# Shaping a nanobody against an RNA polymerase subunit

The surface this nanobody covers is a patch of strands and loops, mixing hydrophobic and charged side chains, on a DNA-directed RNA polymerase subunit from Dothideomycetes. All structures and outcomes here are computed rather than measured.

Target: MFFLKELEKTIQLHPSYFGPLIRSHIHRELLQKEEGSSTGKYTIVCILDAFDISDGKVLPGSGHAEYIVHYKAIVWRPYKGEVMDGVVTSVLRTGFFVDCGSLQAFVGRNVRMPCASCRYPSTNTTQMIPSDITFDANATPPQWTDNGEQVIEKGTNIRIKIKGLRSEVDKMFAVGTMKEDYLGPLPQ

Starting binder: QVQLQESGGGSVQPGGSLTLSCAASGYTFSDYTMGWFRQAPGKENEGVAAISSSGDTTTYADSVKGRFTISRDNAKDTVYLRMNSLKPEDTAIYYCASSESPFFFIDAFEYWGQGTQVTVSS

Backbone model:
């Protein structure tokens, strides 16, 4: 889902950029750092407008100028129930990862439900892979398969449905499922 | 069978330091990404730090960057978490875990220790 969001970023510029073109340099730096990035909650697709730029503050020690930039951007965030296509990147005995472009998704055998009172591993799990599809560690490369028409290995094109989003340490992850009709490996 | 055993937990005053260790056995440790996770009372589990199989790449939660250091010794099949400048909010059960995946994503970790308690209070 795409939507408009007002965001804030602190930008630092080297003194060599000081001058009448400072706004152009701030805008370029903002684009380089923010456009295409993920924050764990959404992806910044397109920066539209920097509508408020603070006065520059010269930082002690480095001499760089610091600016607080308020800008508008089009952002993208998947929501529960969204169907996405992607490429399988990692195949594990716990499940597999799917690269959906701006989003990494995990489709797991036993995906844990939140449990604030539980020690790990949690016993409250949900299966996102059909029970007739099993992990074959001895395949080259490793794969999940029903020993028939469906093979899931690194490079497989696959259709999944988003069941939830997770904000993990360094990026946004989703939990996906293939347990519904019309989901799973795509022809090709 | 694969076993992960944490040690080094305990009680410490704010500003103190602890080093956690996790000894692994029953698999080829050097092929695995190692991670530390923690769960505070009444909170969901969260990733703290991860280190690649070679040790060349480390990842930290923003809340611990600059205070915690993850390291590993592949000759001893052990991963470490050095925790400095500890705060009361670092109080949690700390779990060691391993995964074949390079991603620091909790559901991709297949092997888990039983946890060690860290308590930071005056």

Numbering is sequential along each chain. Each step mutates the template, the best binder so far.

## Step 1

Binder S101, in the CDR3 loop, rests against target L92. How does S to P at position 101 compare with the template?

It falls short in predicted affinity and has no reliable pose. Proline may restrict the loop's backbone.

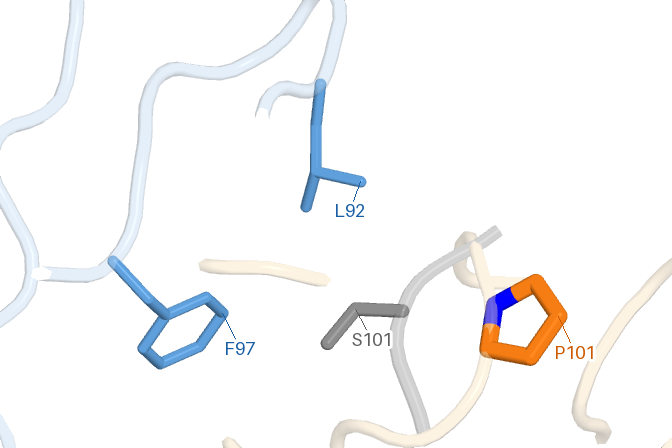
S to P at position 101, laid onto the template's pose, with the old side chain gray, the new orange, and target L92 and F97 blue. The close-ups each come from a single predicted structure, whose polar contacts are dashed; the description keeps to bonds found in a majority of the models.

## Step 2

Binder F104 leans on target V169. Which binds more strongly, F to W at position 104 or the template?

The template is predicted to. Tryptophan only grazes target E168, suggesting that its larger ring fits poorly against V169.

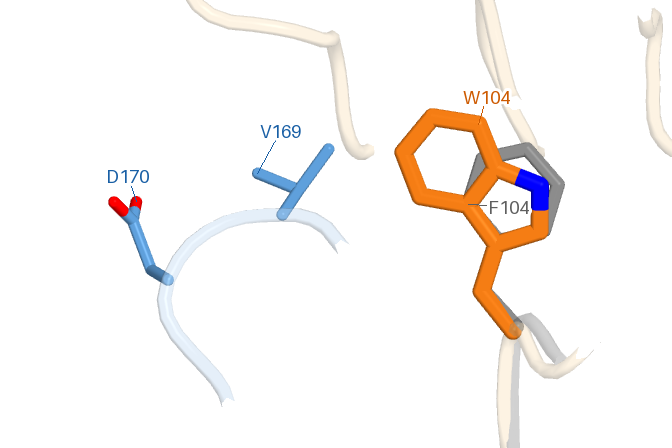
F to W at position 104, with target V169 and D170.

## Step 3

Binder I106 touches target Y120, while binder E110 forms a salt bridge with target R93. Would I to L at position 106 plus E to L at position 110 leave binding unaffected?

Yes, predicted binding is essentially unchanged, and the template stays. Binder L106 meets target R112 and Y120, and binder L110 meets target R93 and T94. New hydrogen bonds, from binder Y32 and E100 to target R93 and from binder A108 to target T94, may offset the lost salt bridge.

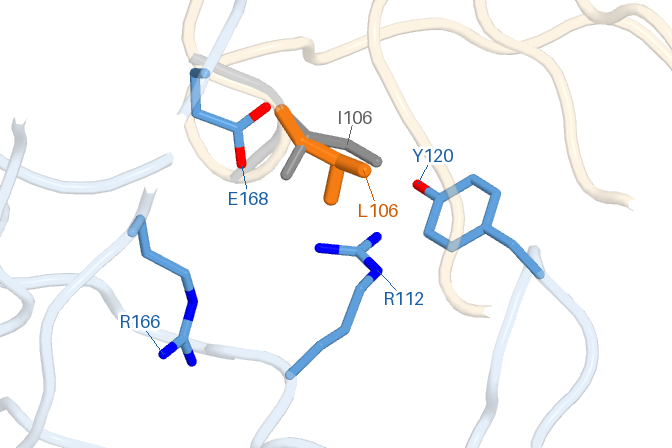
I to L at position 106, with target R112, Y120, R166 and E168.

## Step 4

Binder D107 touches target F106 and V111, hydrogen-bonds to the backbone of target R112 and pairs with the charge of target R166. How does D to I at position 107 compare with the template?

It falls far short in predicted affinity, with no dependable pose. A branched hydrocarbon probably takes up room here while supplying neither polar interaction.

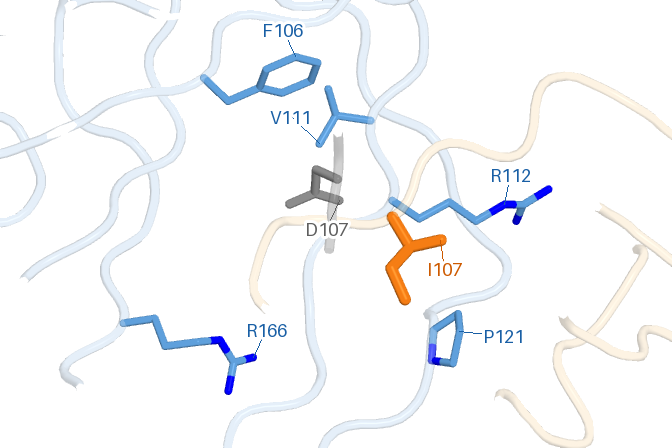
D to I at position 107, with target F106, V111, R112 and R166.

## Step 5

Binder F104 and E110 contact target V169 and R93, respectively. Which binds more strongly, the template or F to W at position 104 with E to D at position 110?

The template, by a wide predicted margin. The variant cannot be placed reliably. Tryptophan is already unfavorable alone, and the shorter aspartate may struggle to reach target R93.

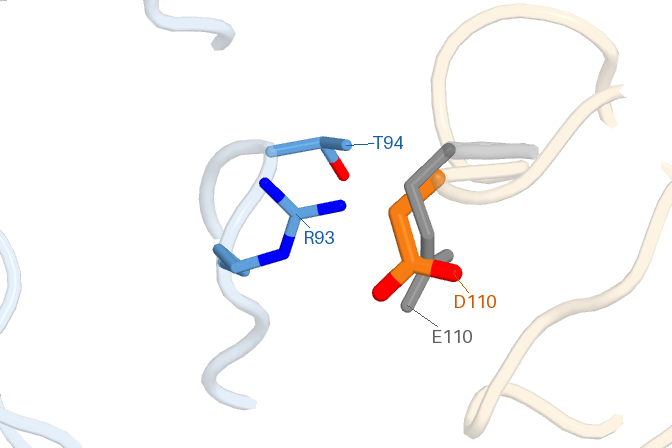
E to D at position 110, with target R93 and T94.

## Step 6

Would S to M at position 101, where the binder's serine meets target L92, leave binding unaffected?

No, predicted binding drops sharply, and the pose is uncertain. Together with the proline result, this suggests a need for serine's small size or polarity.

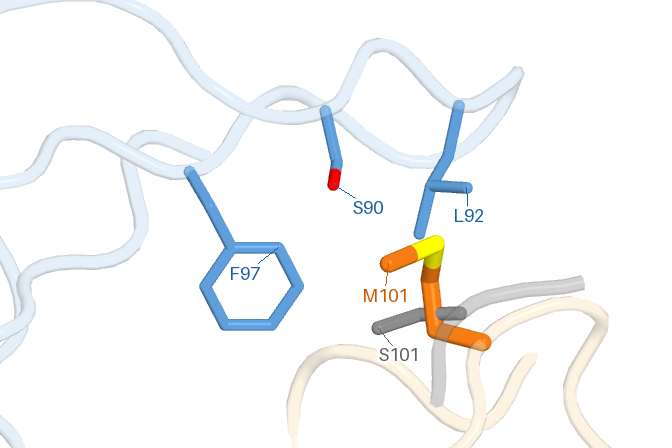
S to M at position 101, with target S90, L92 and F97.

## Step 7

Binder I106 lies against target Y120, and binder D107 engages target F106, V111, R112 and R166. How does I to D at position 106 with D to W at position 107 compare with the template?

Its modelled binding is much weaker, and no trustworthy pose emerges. Charge at a hydrophobic contact or crowding by tryptophan could be responsible.

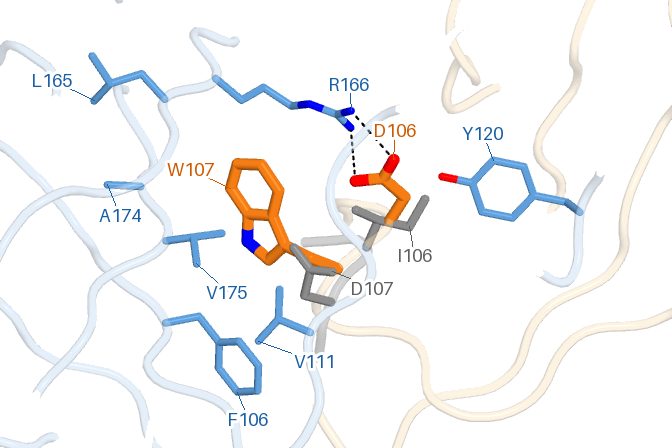
I to D at position 106 and D to W at position 107, with target F106, V111, Y120 and R166.

## Step 8

Binder F104 sits on target V169. Which binds more strongly, F to L at position 104 or the template?

Neither: they look equivalent in the prediction, so the template stays. Leucine merely brushes target E168, suggesting that the ring's contact is dispensable in this design.

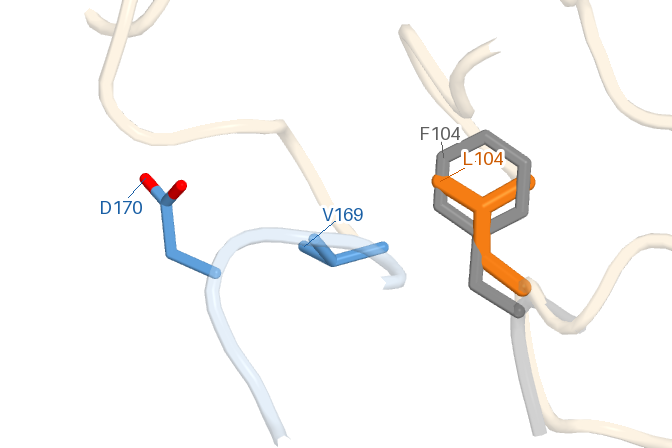
F to L at position 104, with target V169 and D170.

## Step 9

Binder F103 lies against target F97, Q104 and F173. Would F to V at position 103 leave binding unaffected?

No, predicted binding rises, and this variant becomes the template. Valine keeps target F97 and F173 but gives up Q104. Binder I106 gains contact with target E168, and the backbone of binder A108 hydrogen-bonds to target T94. A smaller hydrophobic group may let the loop settle better against the aromatic patch.

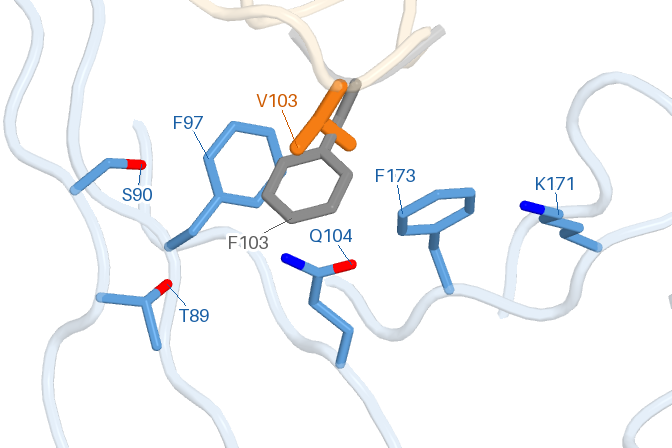
F to V at position 103, with target F97, Q104 and F173.

## Step 10

Binder P102 has no lasting target contact, while binder D107 engages target F106, V111, R112 and R166. How does P to E at position 102 with D to G at position 107 compare with the template?

It outperforms the template in predicted affinity, and both mutations carry forward. Binder E102 also lacks a steady partner, while G107 trades the aspartate's contacts for a backbone hydrogen bond to target T94. Binder I106 gains target M113 and R166, and the backbone of binder N45 bonds to that arginine. Binder Q39, E44 and N45 lose their respective contacts with target C118, P114 and Y120. Glycine's flexibility may let the binder reseat, though neither mutation is tested alone.

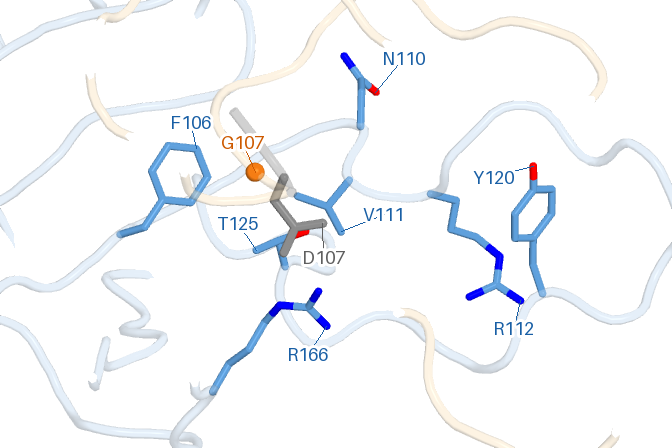
D to G at position 107, with target F106, V111, R112 and R166.

## Step 11

Binder F104 still touches target V169. Which binds more strongly now, F to L at position 104 or the template?

The template is predicted to bind far more strongly. Leucine finds no steady partner, and binder N45, G47 and T59 lose their respective contacts with target R166, E168 and V169. The same mutation is neutral in step 8, so the altered loop seems more dependent on the ring.

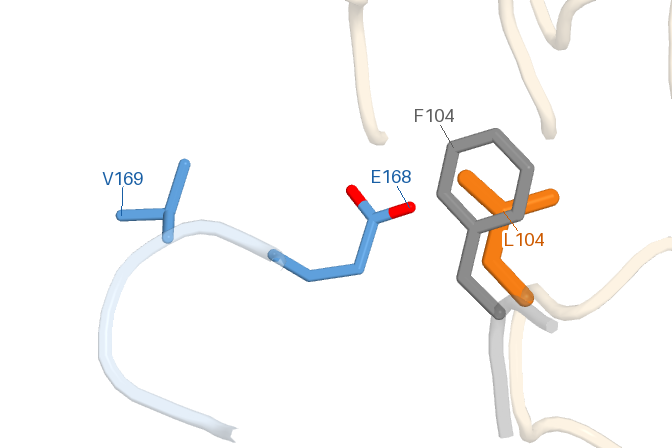
F to L at position 104, with target E168 and V169.

## Step 12

Binder S101 meets target L92, and binder F105 nestles among target F97, F106, R166 and F173. Would S to Q at position 101 plus F to L at position 105 leave binding unaffected?

No, computed binding falls steeply, leaving no credible pose. Glutamine may be too long, or leucine may underfill the aromatic pocket.

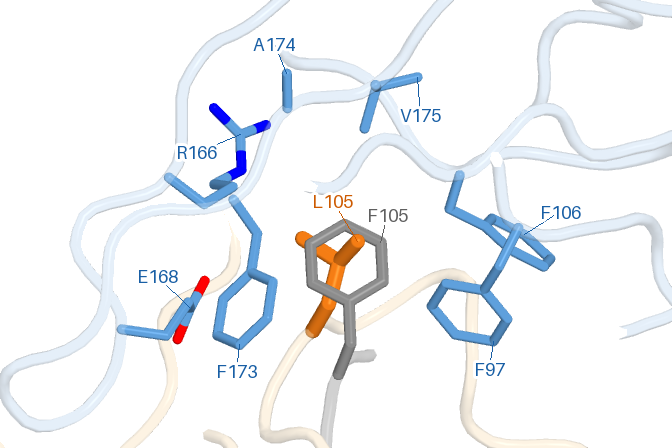
F to L at position 105, with target F97, F106, R166 and F173.

## Step 13

Binder F109 only skims target T94. How does F to I at position 109 compare with the template?

It is predicted to bind better and becomes the template. Isoleucine also just skims T94, so its own contacts do not explain the gain. Elsewhere, binder F37 and F105 gain target E168, and binder I106 gains target Y120. Binder T59 leaves target V169, while binder D62 loses both a backbone hydrogen bond and a like-charge approach to target D170, possibly easing repulsion.

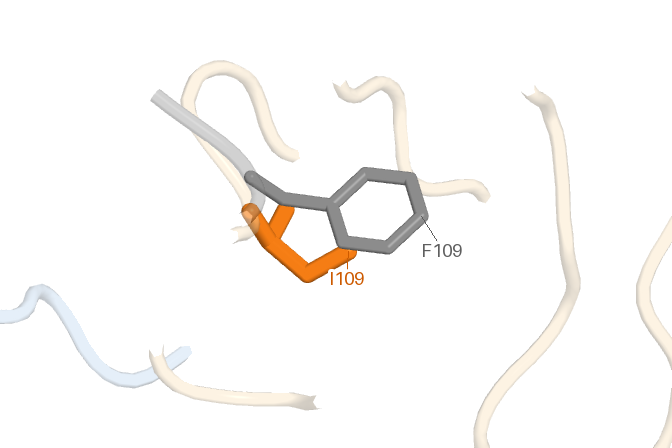
F to I at position 109, with no target residue near enough to draw.

## Step 14

Binder F105 contacts target F97, F106, R166, E168, F173 and V175, and binder A108 touches target F97. Which binds more strongly, the template or F to L at position 105 with A to V at position 108?

Predictions favor the template by far, and the variant's placement is unreliable. Losing the ring, as in step 12, is a plausible cause, but valine could also crowd target F97.

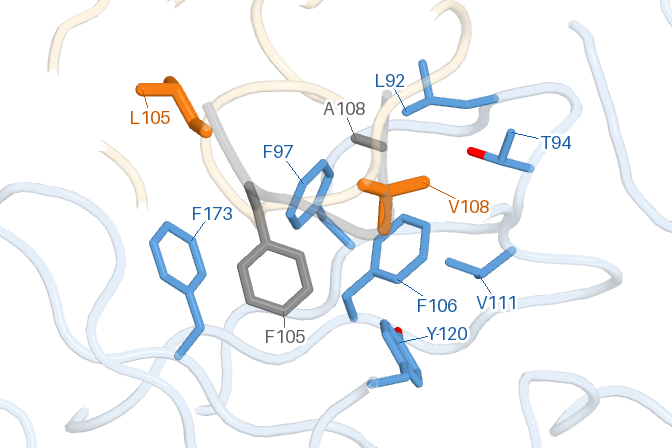
F to L at position 105 and A to V at position 108, laid onto the template's pose, with target F97, F106 and F173.

## Step 15

Binder S101 touches target L92, and binder E110 pairs with target R93. Would S to R at position 101 plus E to P at position 110 leave binding unaffected?

No, binding is expected to drop greatly, and the pose is unresolved. Adding a bulky positive residue while removing an acid probably suits the area around target R93 poorly, and proline may distort the loop.

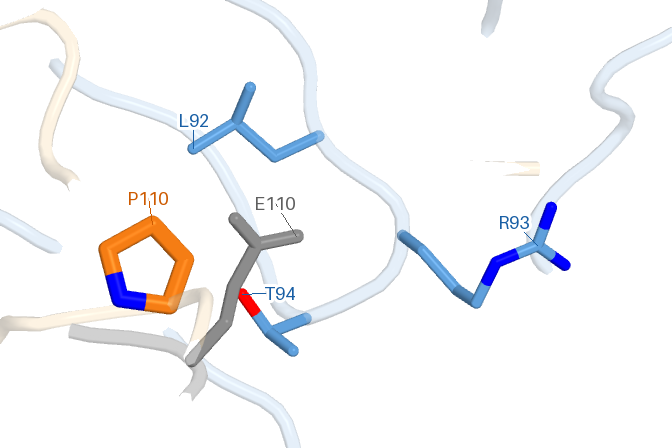
E to P at position 110, with target L92, R93 and T94.

## Step 16

The backbone of binder G107 bonds to target T94, and binder E110 pairs with target R93. How does G to A at position 107 with E to D at position 110 compare with the template?

It falls far short in predicted affinity. Alanine only brushes target F106, V111 and V175, aspartate grazes target T94, and binder N45 loses target C118. The missing hydrogen bond and salt bridge may both matter.

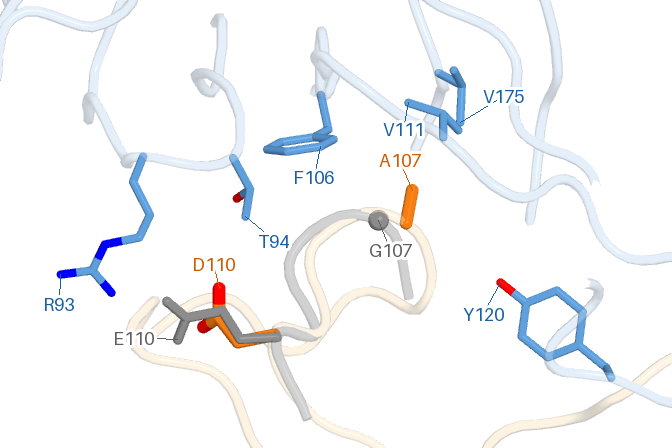
G to A at position 107 and E to D at position 110, with target R93, T94, F106 and V111.

## What does this target want from a binder?

The best design comes from step 13 and carries E102, V103, G107 and I109. It is predicted to bind far better than the start, with a confidently modelled interface.

Final binder: QVQLQESGGGSVQPGGSLTLSCAASGYTFSDYTMGWFRQAPGKENEGVAAISSSGDTTTYADSVKGRFTISRDNAKDTVYLRMNSLKPEDTAIYYCASSESEVFFIGAIEYWGQGTQVTVSS

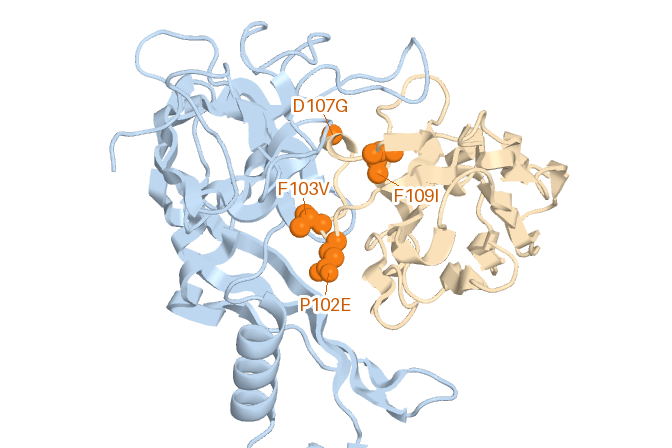
The final complex, with the target pale blue, the binder pale orange and the mutated side chains as orange spheres.

The predictions favor a hydrophobic CDR3 center. Binder F105 fills the pocket lined by target F97, F106 and F173, with compact V103 and A108 alongside. Binder F104 sets its ring on target V169, and aliphatic binder I106 meets target M113, Y120 and R166. Binder framework residues, including F37, N45 and W112, extend the interface.

Around that center, they favor serine at binder position 101, glycine at 107 (introduced together with E102) bonding to target T94, isoleucine over phenylalanine at 109, and glutamate at 110 facing target R93, although leucine is tolerated there in one paired change.

They disfavor proline or long side chains at 101, bulky hydrophobic groups at 107, and tryptophan at 104, as well as leucine there once the loop is remodelled. Leucine at 105 and aspartate or proline at 110 also look risky, though that evidence comes only from paired mutations.